How does a small protein grip a face of β-strands where oily side chains lie among threonines and charged groups? Burying the nonpolar patches means also covering polar neighbours, which give up water and need new partners. The target posing this problem is the Mlr4654 protein from Mesorhizobium, possibly just one domain of it. Every structure and outcome here comes from computational prediction, and none has been checked by experiment.

Target sequence: MRSQQKAPPGNSSKSERQAWAAMRFCGGDSGGPTVTLFRMAVLAALVCTTSAEAADMAFFVKNLRKEGVAVELFSRDRETVWPGNGKVFLIDPNSQKSVPLSCNSGERICYGAWVDGNDRISAGVGPDNDQPCDNCCFICVEHTTETIDLVP

Starting binder, a 93-residue minibinder: MLLLLLLKKAKENGSYNYPFEENILAYEIYDELKRLGATILNARRVDDDDDDYYYDDNYYFFWLEFDGDEYFFVIEYDDDGKARSVDIFLRRR

A model of the two together, with the target as the first chain:
Amino acid sequence: MRSQQKAPPGNSSKSERQAWAAMRFCGGDSGGPTVTLFRMAVLAALVCTTSAEAADMAFFVKNLRKEGVAVELFSRDRETVWPGNGKVFLIDPNSQKSVPLSCNSGERICYGAWVDGNDRISAGVGPDNDQPCDNCCFICVEHTTETIDLVP
Amino acid sequence: MLLLLLLKKAKENGSYNYPFEENILAYEIYDELKRLGATILNARRVDDDDDDYYYDDNYYFFWLEFDGDEYFFVIEYDDDGKARSVDIFLRRR
Repeated sequence: MRSQQKAPPGNSSKSERQAWAAMRFCGGDSGGPTVTLFRMAVLAALVCTTSAEAADMAFFVKNLRKEGVAVELFSRDRETVWPGNGKVFLIDPNSQKSVPLSCNSGERICYGAWVDGNDRISAGVGPDNDQPCDNCCFICVEHTTETIDLVP
Repeated sequence: MLLLLLLKKAKENGSYNYPFEENILAYEIYDELKRLGATILNARRVDDDDDDYYYDDNYYFFWLEFDGDEYFFVIEYDDDGKARSVDIFLRRR
């Protein structure tokens, strides 16, 4: 059993997160005063053109319950969900599923989980991505593997 | 060679699962992949966690590049380090 489950704050909009990330990239100590205006214009154009670089990571989801569990992953930075298209990951009782996926590097991904056929029993950010959970969100980082334990 | 065949099947099918009947250790699979020319991009074990009293199984995760393709490996192994199965996922770039 893993003891890492916590509720995240579910309050960020996609535009606010991207603006925050872009401001971090666009912020800068420009060089000397003679080229400051040119450098800021060039740097702002280059840095603020967000290159959402695809990264591959994986989630390893272990269902420690005796019921089947449905899982959906939610981006907090854009309108993407996994698996998408109205589908969910279904994990048999006392079983596991490896979920390799492509995401944007630095993107925050949160999980929602619920008992198959009974979404009143839920975990993570819930089936509608609207429950607080501090330990249910992960950063998309190239070639990382994150584990999710779904406990009774 | 078994591991080359498993990589070929994963490339052909997008993924492949192989249950080991052989008496091979999980770290021997890791070492053999490197000997065959794979570049390990990242590796992680689950069994290094501090709270595992509901778990009987351990997992070893590799991200690797082989012959221009990327793969994600999951090895399940027992407490003696003996590999029980591997899942291999093709991850193209």

The binder initially lays Tyr59, Phe61 and Val74 against target Phe60, with Trp63 and Phe72 over target Ala58. Binder Leu41, Asn42 and Glu70 gather around target His143. Each variant is compared with the parent sequence, the best design up to that point.

## Variant 1: D51Q

Think of D51Q as a predicted upgrade to binding. Asp51, in a binder loop, has no lasting contact with the target, and Gln51 only grazes target Asp149. Removing a negative charge near that carboxylate may ease repulsion. The binder also resettles: its Tyr53 comes to rest on target Leu64 and Val151, while its Arg44 loses a salt bridge to target Glu146 and its Val74 leaves target Phe60. The benefit could therefore be indirect. This variant becomes the parent sequence.

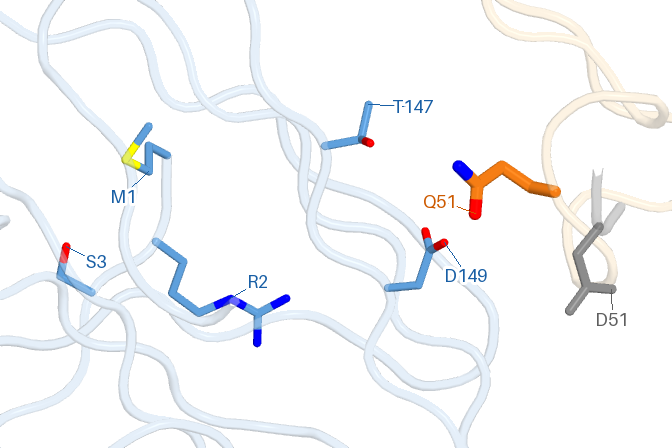
D51Q near target Thr147 and Asp149, with the old side chain in gray, the new one in orange and target residues in blue. Only one of the repeated predictions is pictured each time, with dashes for its possible hydrogen bonds; some don't hold up in repeat predictions, and the text doesn't count them.

## Variant 2: L25Y/D79P

L25Y/D79P leaves the design a weaker binder in the prediction. Both swaps lie in binder loops. Position 25 stays clear of the target as leucine or tyrosine, and Pro79 merely brushes target Arg2, which Asp79 does not engage. Elsewhere, binder Tyr59 loses its hydrogen bond to target Lys62. Proline may constrain the loop unhelpfully, but the contacts explain little, and the parent sequence stays.

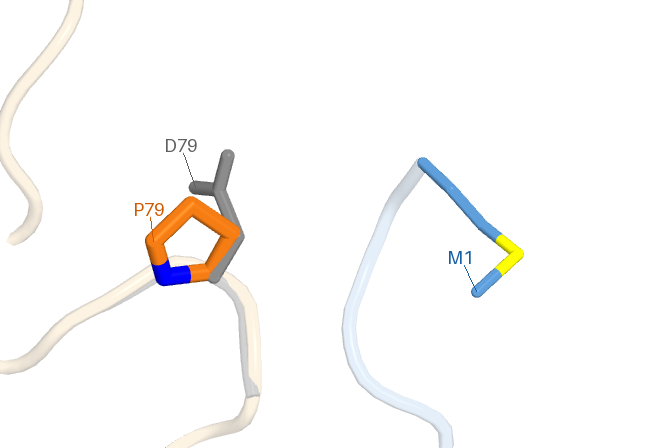
D79P shown with target Met1.

## Variant 3: F61K/R92Q

Flagging F61K/R92Q: predicted to bind far more loosely than the parent sequence. The model finds no arrangement it trusts, so only the old contacts can guide us. Phe61, on binder strand 3, rests against target Phe60 and Thr145, and Arg92, on strand 5, forms a salt bridge with target Asp56. Lysine would put a charge on a largely nonpolar patch, while glutamine cannot form the ion pair. Either could be costly, and both are discarded.

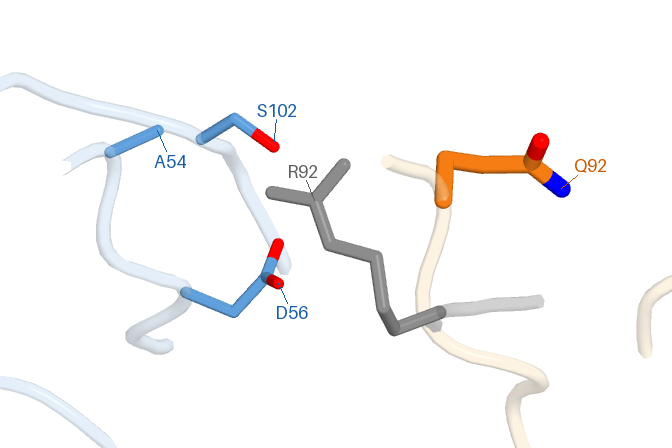
R92Q overlaid on the parent's pose, with target Ala54, Asp56 and Ser102.

## Variant 4: Y53D/E70T

Think of Y53D/E70T as a large downgrade to computed binding. In the binder loop, Asp53 gives up the contacts that the tyrosine ring makes with target Leu64 and Val151. On strand 4, Glu70 sits uncomfortably near target Asp56 and Glu142, but hydrogen-bonds to target His143. Thr70 removes the like charge and still touches His143, without the bond. The binder moves, also breaking the bond from its Tyr59 to target Lys62. These losses plausibly outweigh any electrostatic relief, and neither swap is kept.

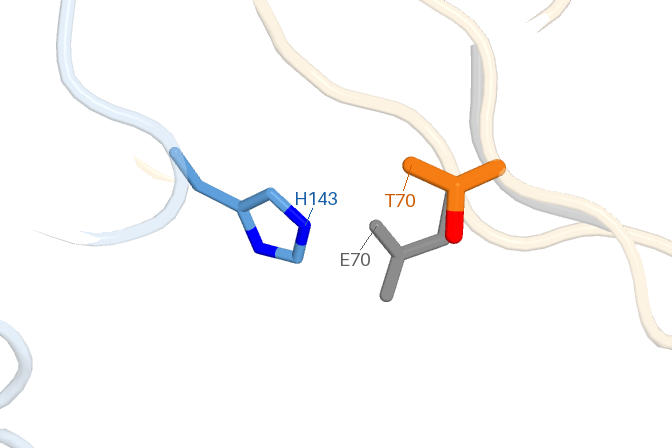
E70T beside target His143.

## Variant 5: R44F/E70K

R44F/E70K is expected to leave a much weaker binder. Locally, binder Lys70 looks attractive, forming salt bridges with target Asp56 and Glu142 and retaining the hydrogen bond to His143. On strand 2, however, Phe44 cannot reproduce the bond from Arg44 to the backbone of target Thr145, and hardly reaches that residue. As the binder repositions, its Trp63 loses bonds to target His143 and Thr145, and its Phe72 slips off Thr145. New salt bridges apparently do not make up for this disruption. The parent sequence is unchanged.

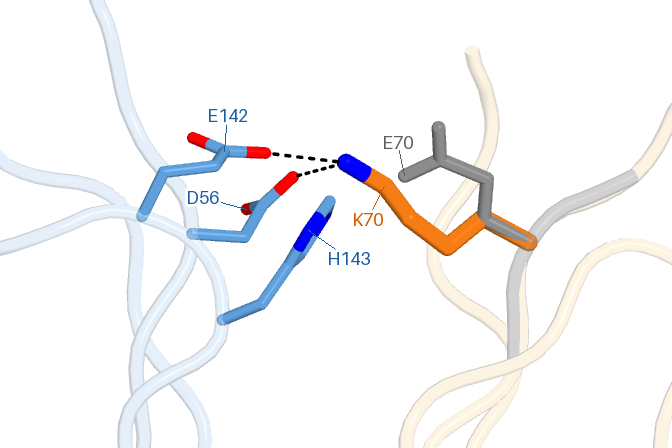
E70K among target Asp56, Glu142 and His143.

## Variant 6: F61W/E70A

Flagging F61W/E70A: probably much looser than the parent sequence, according to the model. Binder Trp61 covers target Phe60 and Thr145 just as phenylalanine does, while Ala70 loses hold of target His143. In the altered placement, binder Arg44 no longer bonds to the target backbone, and binder Tyr53 leaves target Leu64 and Val151. The larger ring may push the partners out of register, or the missing bond at position 70 may matter more. The pair is dropped.

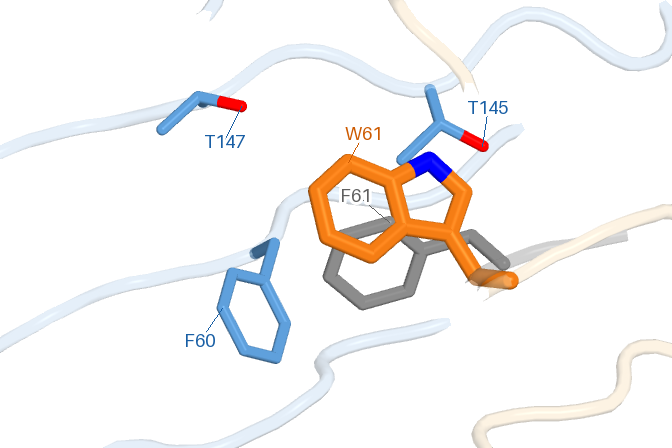
F61W against target Phe60, Thr145 and Thr147.

## Variant 7: R45E

Think of R45E as a major predicted downgrade to binding. Arg45, on binder strand 2, has no persistent target partner, whereas Glu45 forms a salt bridge with target Arg17, outside the main site. The binder is displaced, and its Tyr53, Tyr59 and Trp63 lose interactions with target Val151, Lys62 and Thr145, respectively. Reversing a charge on an already acidic binder may disturb how it sits, even from a position with no direct contact. Arg45 stays.

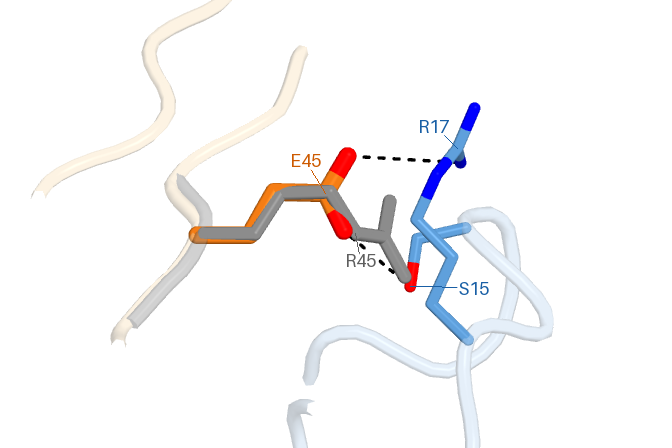
R45E with target Ser15 and Arg17.

## Variant 8: E70H/F72W

E70H/F72W leaves the design a stronger binder, as modelled. Both swaps are on binder strand 4. His70 preserves the hydrogen bond to target His143 without placing a carboxylate near target Asp56 and Glu142. Trp72 keeps the phenylalanine's contacts with target Ala58 and Thr145, extends to Ser98 and Pro100, and hydrogen-bonds to Thr145. An indole suits such mixed surface, offering both a broad ring and an NH donor.

With a change in seating, binder Arg44 gains a bond to target Thr147, and binder Trp63 trades its backbone bond from target His143 to Thr144. Neither swap is tested alone, so the credit belongs to the pair. Both join D51Q in the new parent sequence.

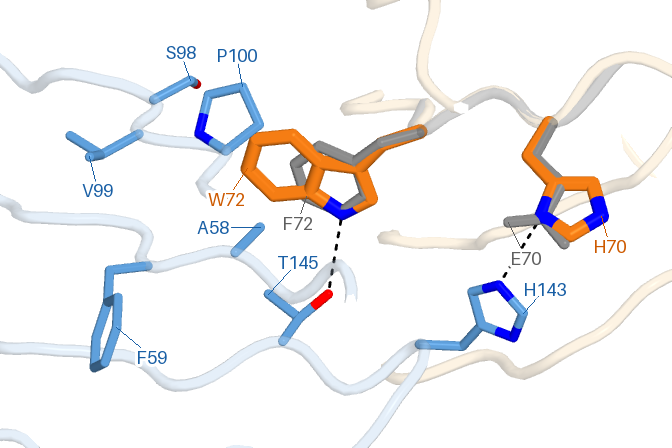
E70H/F72W with target Ala58, Ser98, Pro100, His143 and Thr145.

## Variant 9: R44Q/Y60A

Flagging R44Q/Y60A: probably indistinguishable from the parent sequence in predicted binding. Binder Gln44 loses the arginine's contacts with target Thr147, but keeps the bond to the Thr145 backbone and lies against that residue. Binder position 60, on strand 3, does not engage the target as tyrosine or alanine. The binder adjusts, and its Trp63 loses the bond to target Thr144 at no evident net cost. A neutral hydrogen-bond donor seems adequate at position 44, but with no gain, the parent sequence stands.

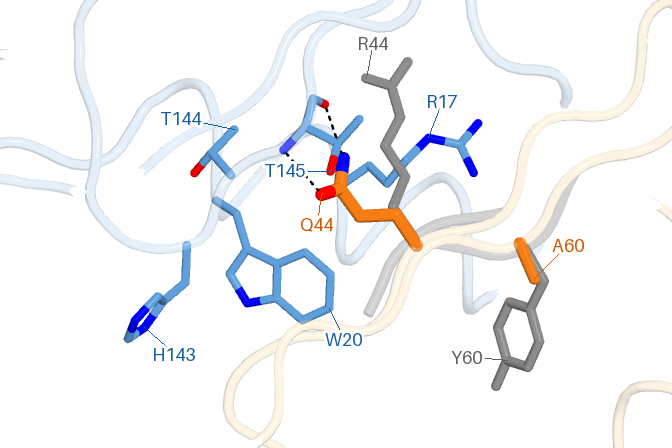
R44Q/Y60A with target Arg17, Trp20, His143, Thr144 and Thr145.

## Variant 10: Y59F/W63Y

Think of Y59F/W63Y as a severe downgrade to expected binding. These strand 3 swaps look conservative, yet yield no reliable model of the complex. In the parent, binder Tyr59 leans on target Phe60, while binder Trp63 spans target Asp56, Met57, Ala58 and His143 and bonds to the Thr144 backbone. Tyrosine at 63 would probably cover less surface and put its donor elsewhere. The loss of the hydroxyl at 59 may also contribute. Neither swap goes forward.

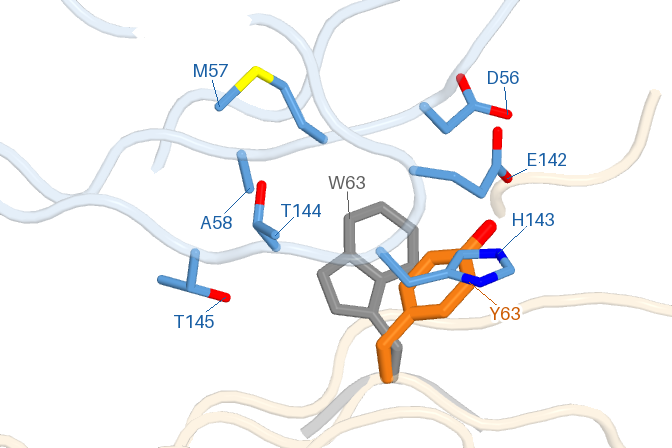
W63Y overlaid on the parent's pose, with target Asp56, Met57, Ala58, His143 and Thr144.

## Variant 11: V46D/D47L

V46D/D47L leaves a far weaker binder by prediction. Val46, on binder strand 2, only skims target Thr147, and Asp46 instead forms a salt bridge with target Lys62. Loop position 47 finds no stable partner before or after. The binder slides, its Trp63 regaining the bond to the target His143 backbone and its Arg44 leaving target Thr147. Variant 9 tolerates losing those Thr147 contacts, so the interface does not fully explain this result. Aspartate's poor fit to β-strands may play a part. The pair is set aside.

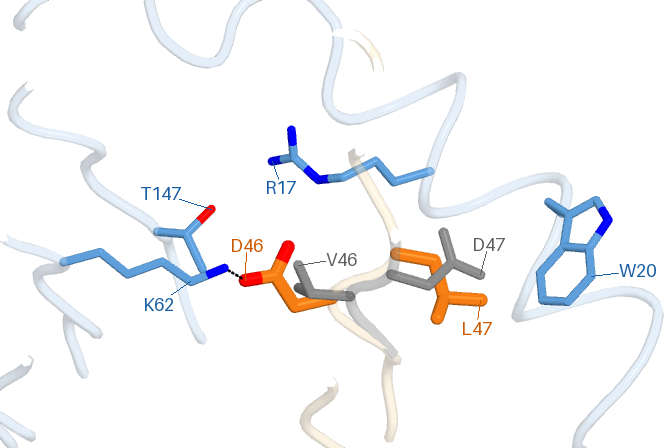
V46D/D47L with target Arg17, Trp20, Lys62 and Thr147.

## Variant 12: R45E/D47L

Flagging R45E/D47L: computed to be much looser than the parent sequence. Binder Glu45 now makes only glancing contact with target Lys6 and Pro9, and Leu47 again engages nothing. The repositioned binder gains contacts with target Gln96, Leu101 and the His143 backbone. However, its Leu41 and Asn42 no longer nestle against His143, and its Arg44 loses the bond to target Thr147. Removing the neighbouring acid does not rescue R45E, and both swaps are dropped.

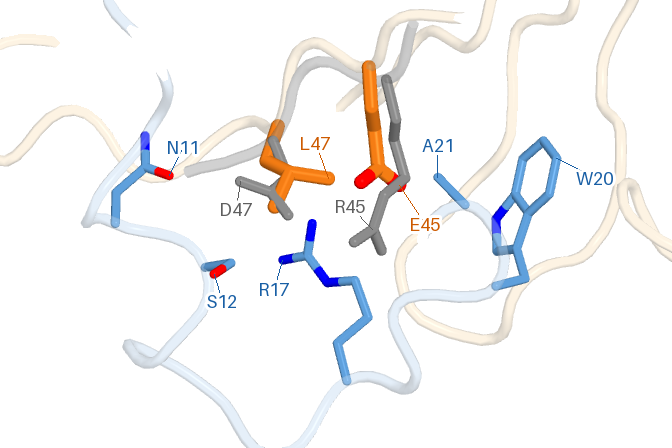
R45E/D47L with target Asn11, Ser12, Arg17, Trp20 and Ala21.

## Variant 13: R44E

Think of R44E as a steep downgrade to modelled binding. The binder docks in a different way, with Glu44 against target Lys97, and the arginine's bonds to target Thr145 and Thr147 are gone. Glutamine, tolerated in variant 9, is nearly the same shape as glutamate, which points to chemistry over size. A carboxylate cannot donate a hydrogen bond, and may be repelled by nearby target Glu146. Arg44 is retained.

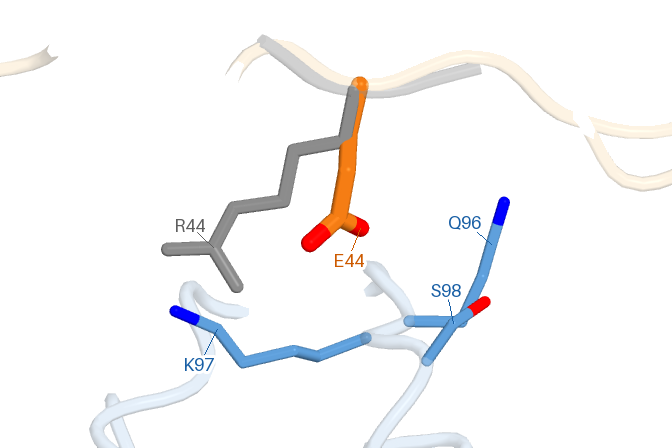
R44E with target Gln96, Lys97 and Ser98.

## Variant 14: L41T

L41T is predicted to leave a much weaker binder. Leu41, on binder strand 2, rests against target His143, but the shorter, more polar threonine falls out of contact. Binder His70 also loses its bond to His143, binder Phe61 leaves target Thr147, and binder Trp63 switches its backbone bond from target Thr144 to His143. New contacts between binder Tyr59 and target Gln96 do not compensate. Leucine seems to help anchor this edge of the interface, and it stays.

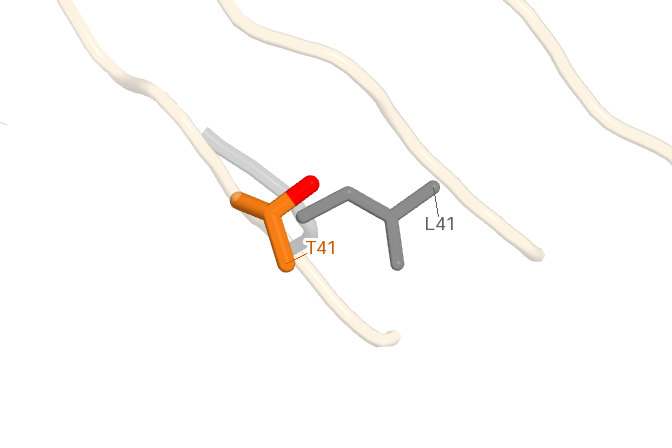
L41T, with no target residue close enough to be drawn.

## Variant 15: V74L

Flagging V74L: likely far looser than the parent sequence in the model, which cannot place the binder with any certainty. In the parent, Val74 on binder strand 4 touches target Phe60, alongside binder Tyr59 and Phe61. Leucine is equally nonpolar, but longer and not β-branched, so it may crowd this cluster or support the strand less well. The swap is not kept.

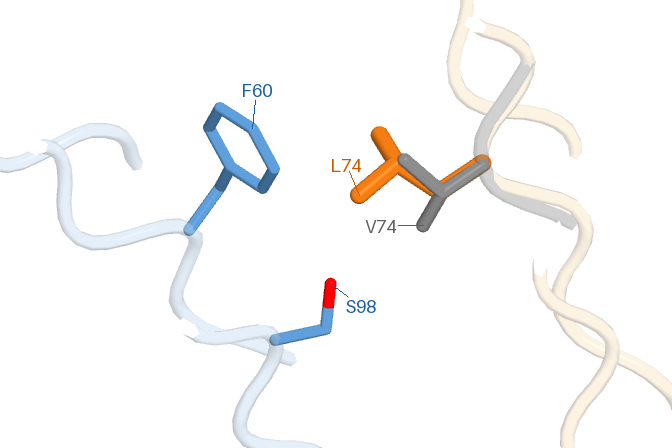
V74L overlaid on the parent's pose, with target Phe60 and Ser98.

## What the target wants

The best design overall is variant 8, carrying D51Q/E70H/F72W. It is predicted to bind better than the starting design, with a confidently modelled interface.

Final sequence: MLLLLLLKKAKENGSYNYPFEENILAYEIYDELKRLGATILNARRVDDDDQDYYYDDNYYFFWLEFDGDHYWFVIEYDDDGKARSVDIFLRRR

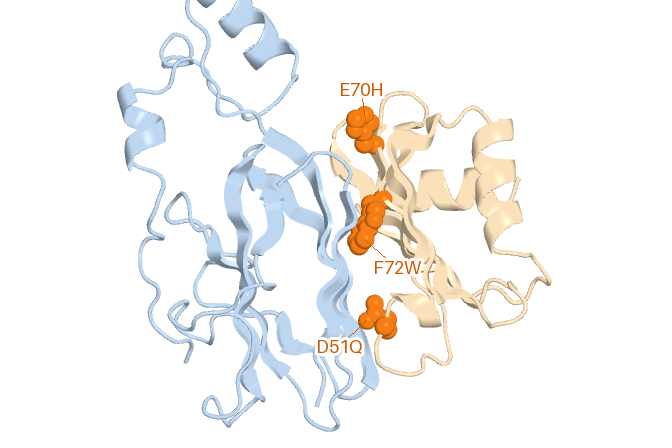
The whole final complex, with the target in pale blue, the binder in pale orange and the side chains that differ from the start as orange spheres.

The predictions favor an aromatic centre. Binder Tyr59, Phe61 and a compact Val74 surround target Phe60. Tryptophans at binder positions 63 and 72 cover target Ala58 while bonding to the Thr144 backbone and to Thr145, and binder Phe89 helps cover target Ser98 and Pro100.

Around target His143, they favor nonpolar Leu41 with hydrogen-bonding Asn42 and His70, the last supported only together with Trp72. Binder position 44 appears to need a donor, arginine or glutamine, for the target Thr145 backbone. At the rim, binder Arg91 and Arg92 pair with target Asp56 and Glu142, and neutral glutamine is preferred to aspartate at binder position 51.

The predictions disfavor acids at binder positions 44 and 45, threonine at 41 and leucine at 74. Changes to Phe61 or Trp63 also fare poorly, though they are tried only in pairs. A new salt bridge is no sign of better predicted binding when it comes with a loosening of these central contacts.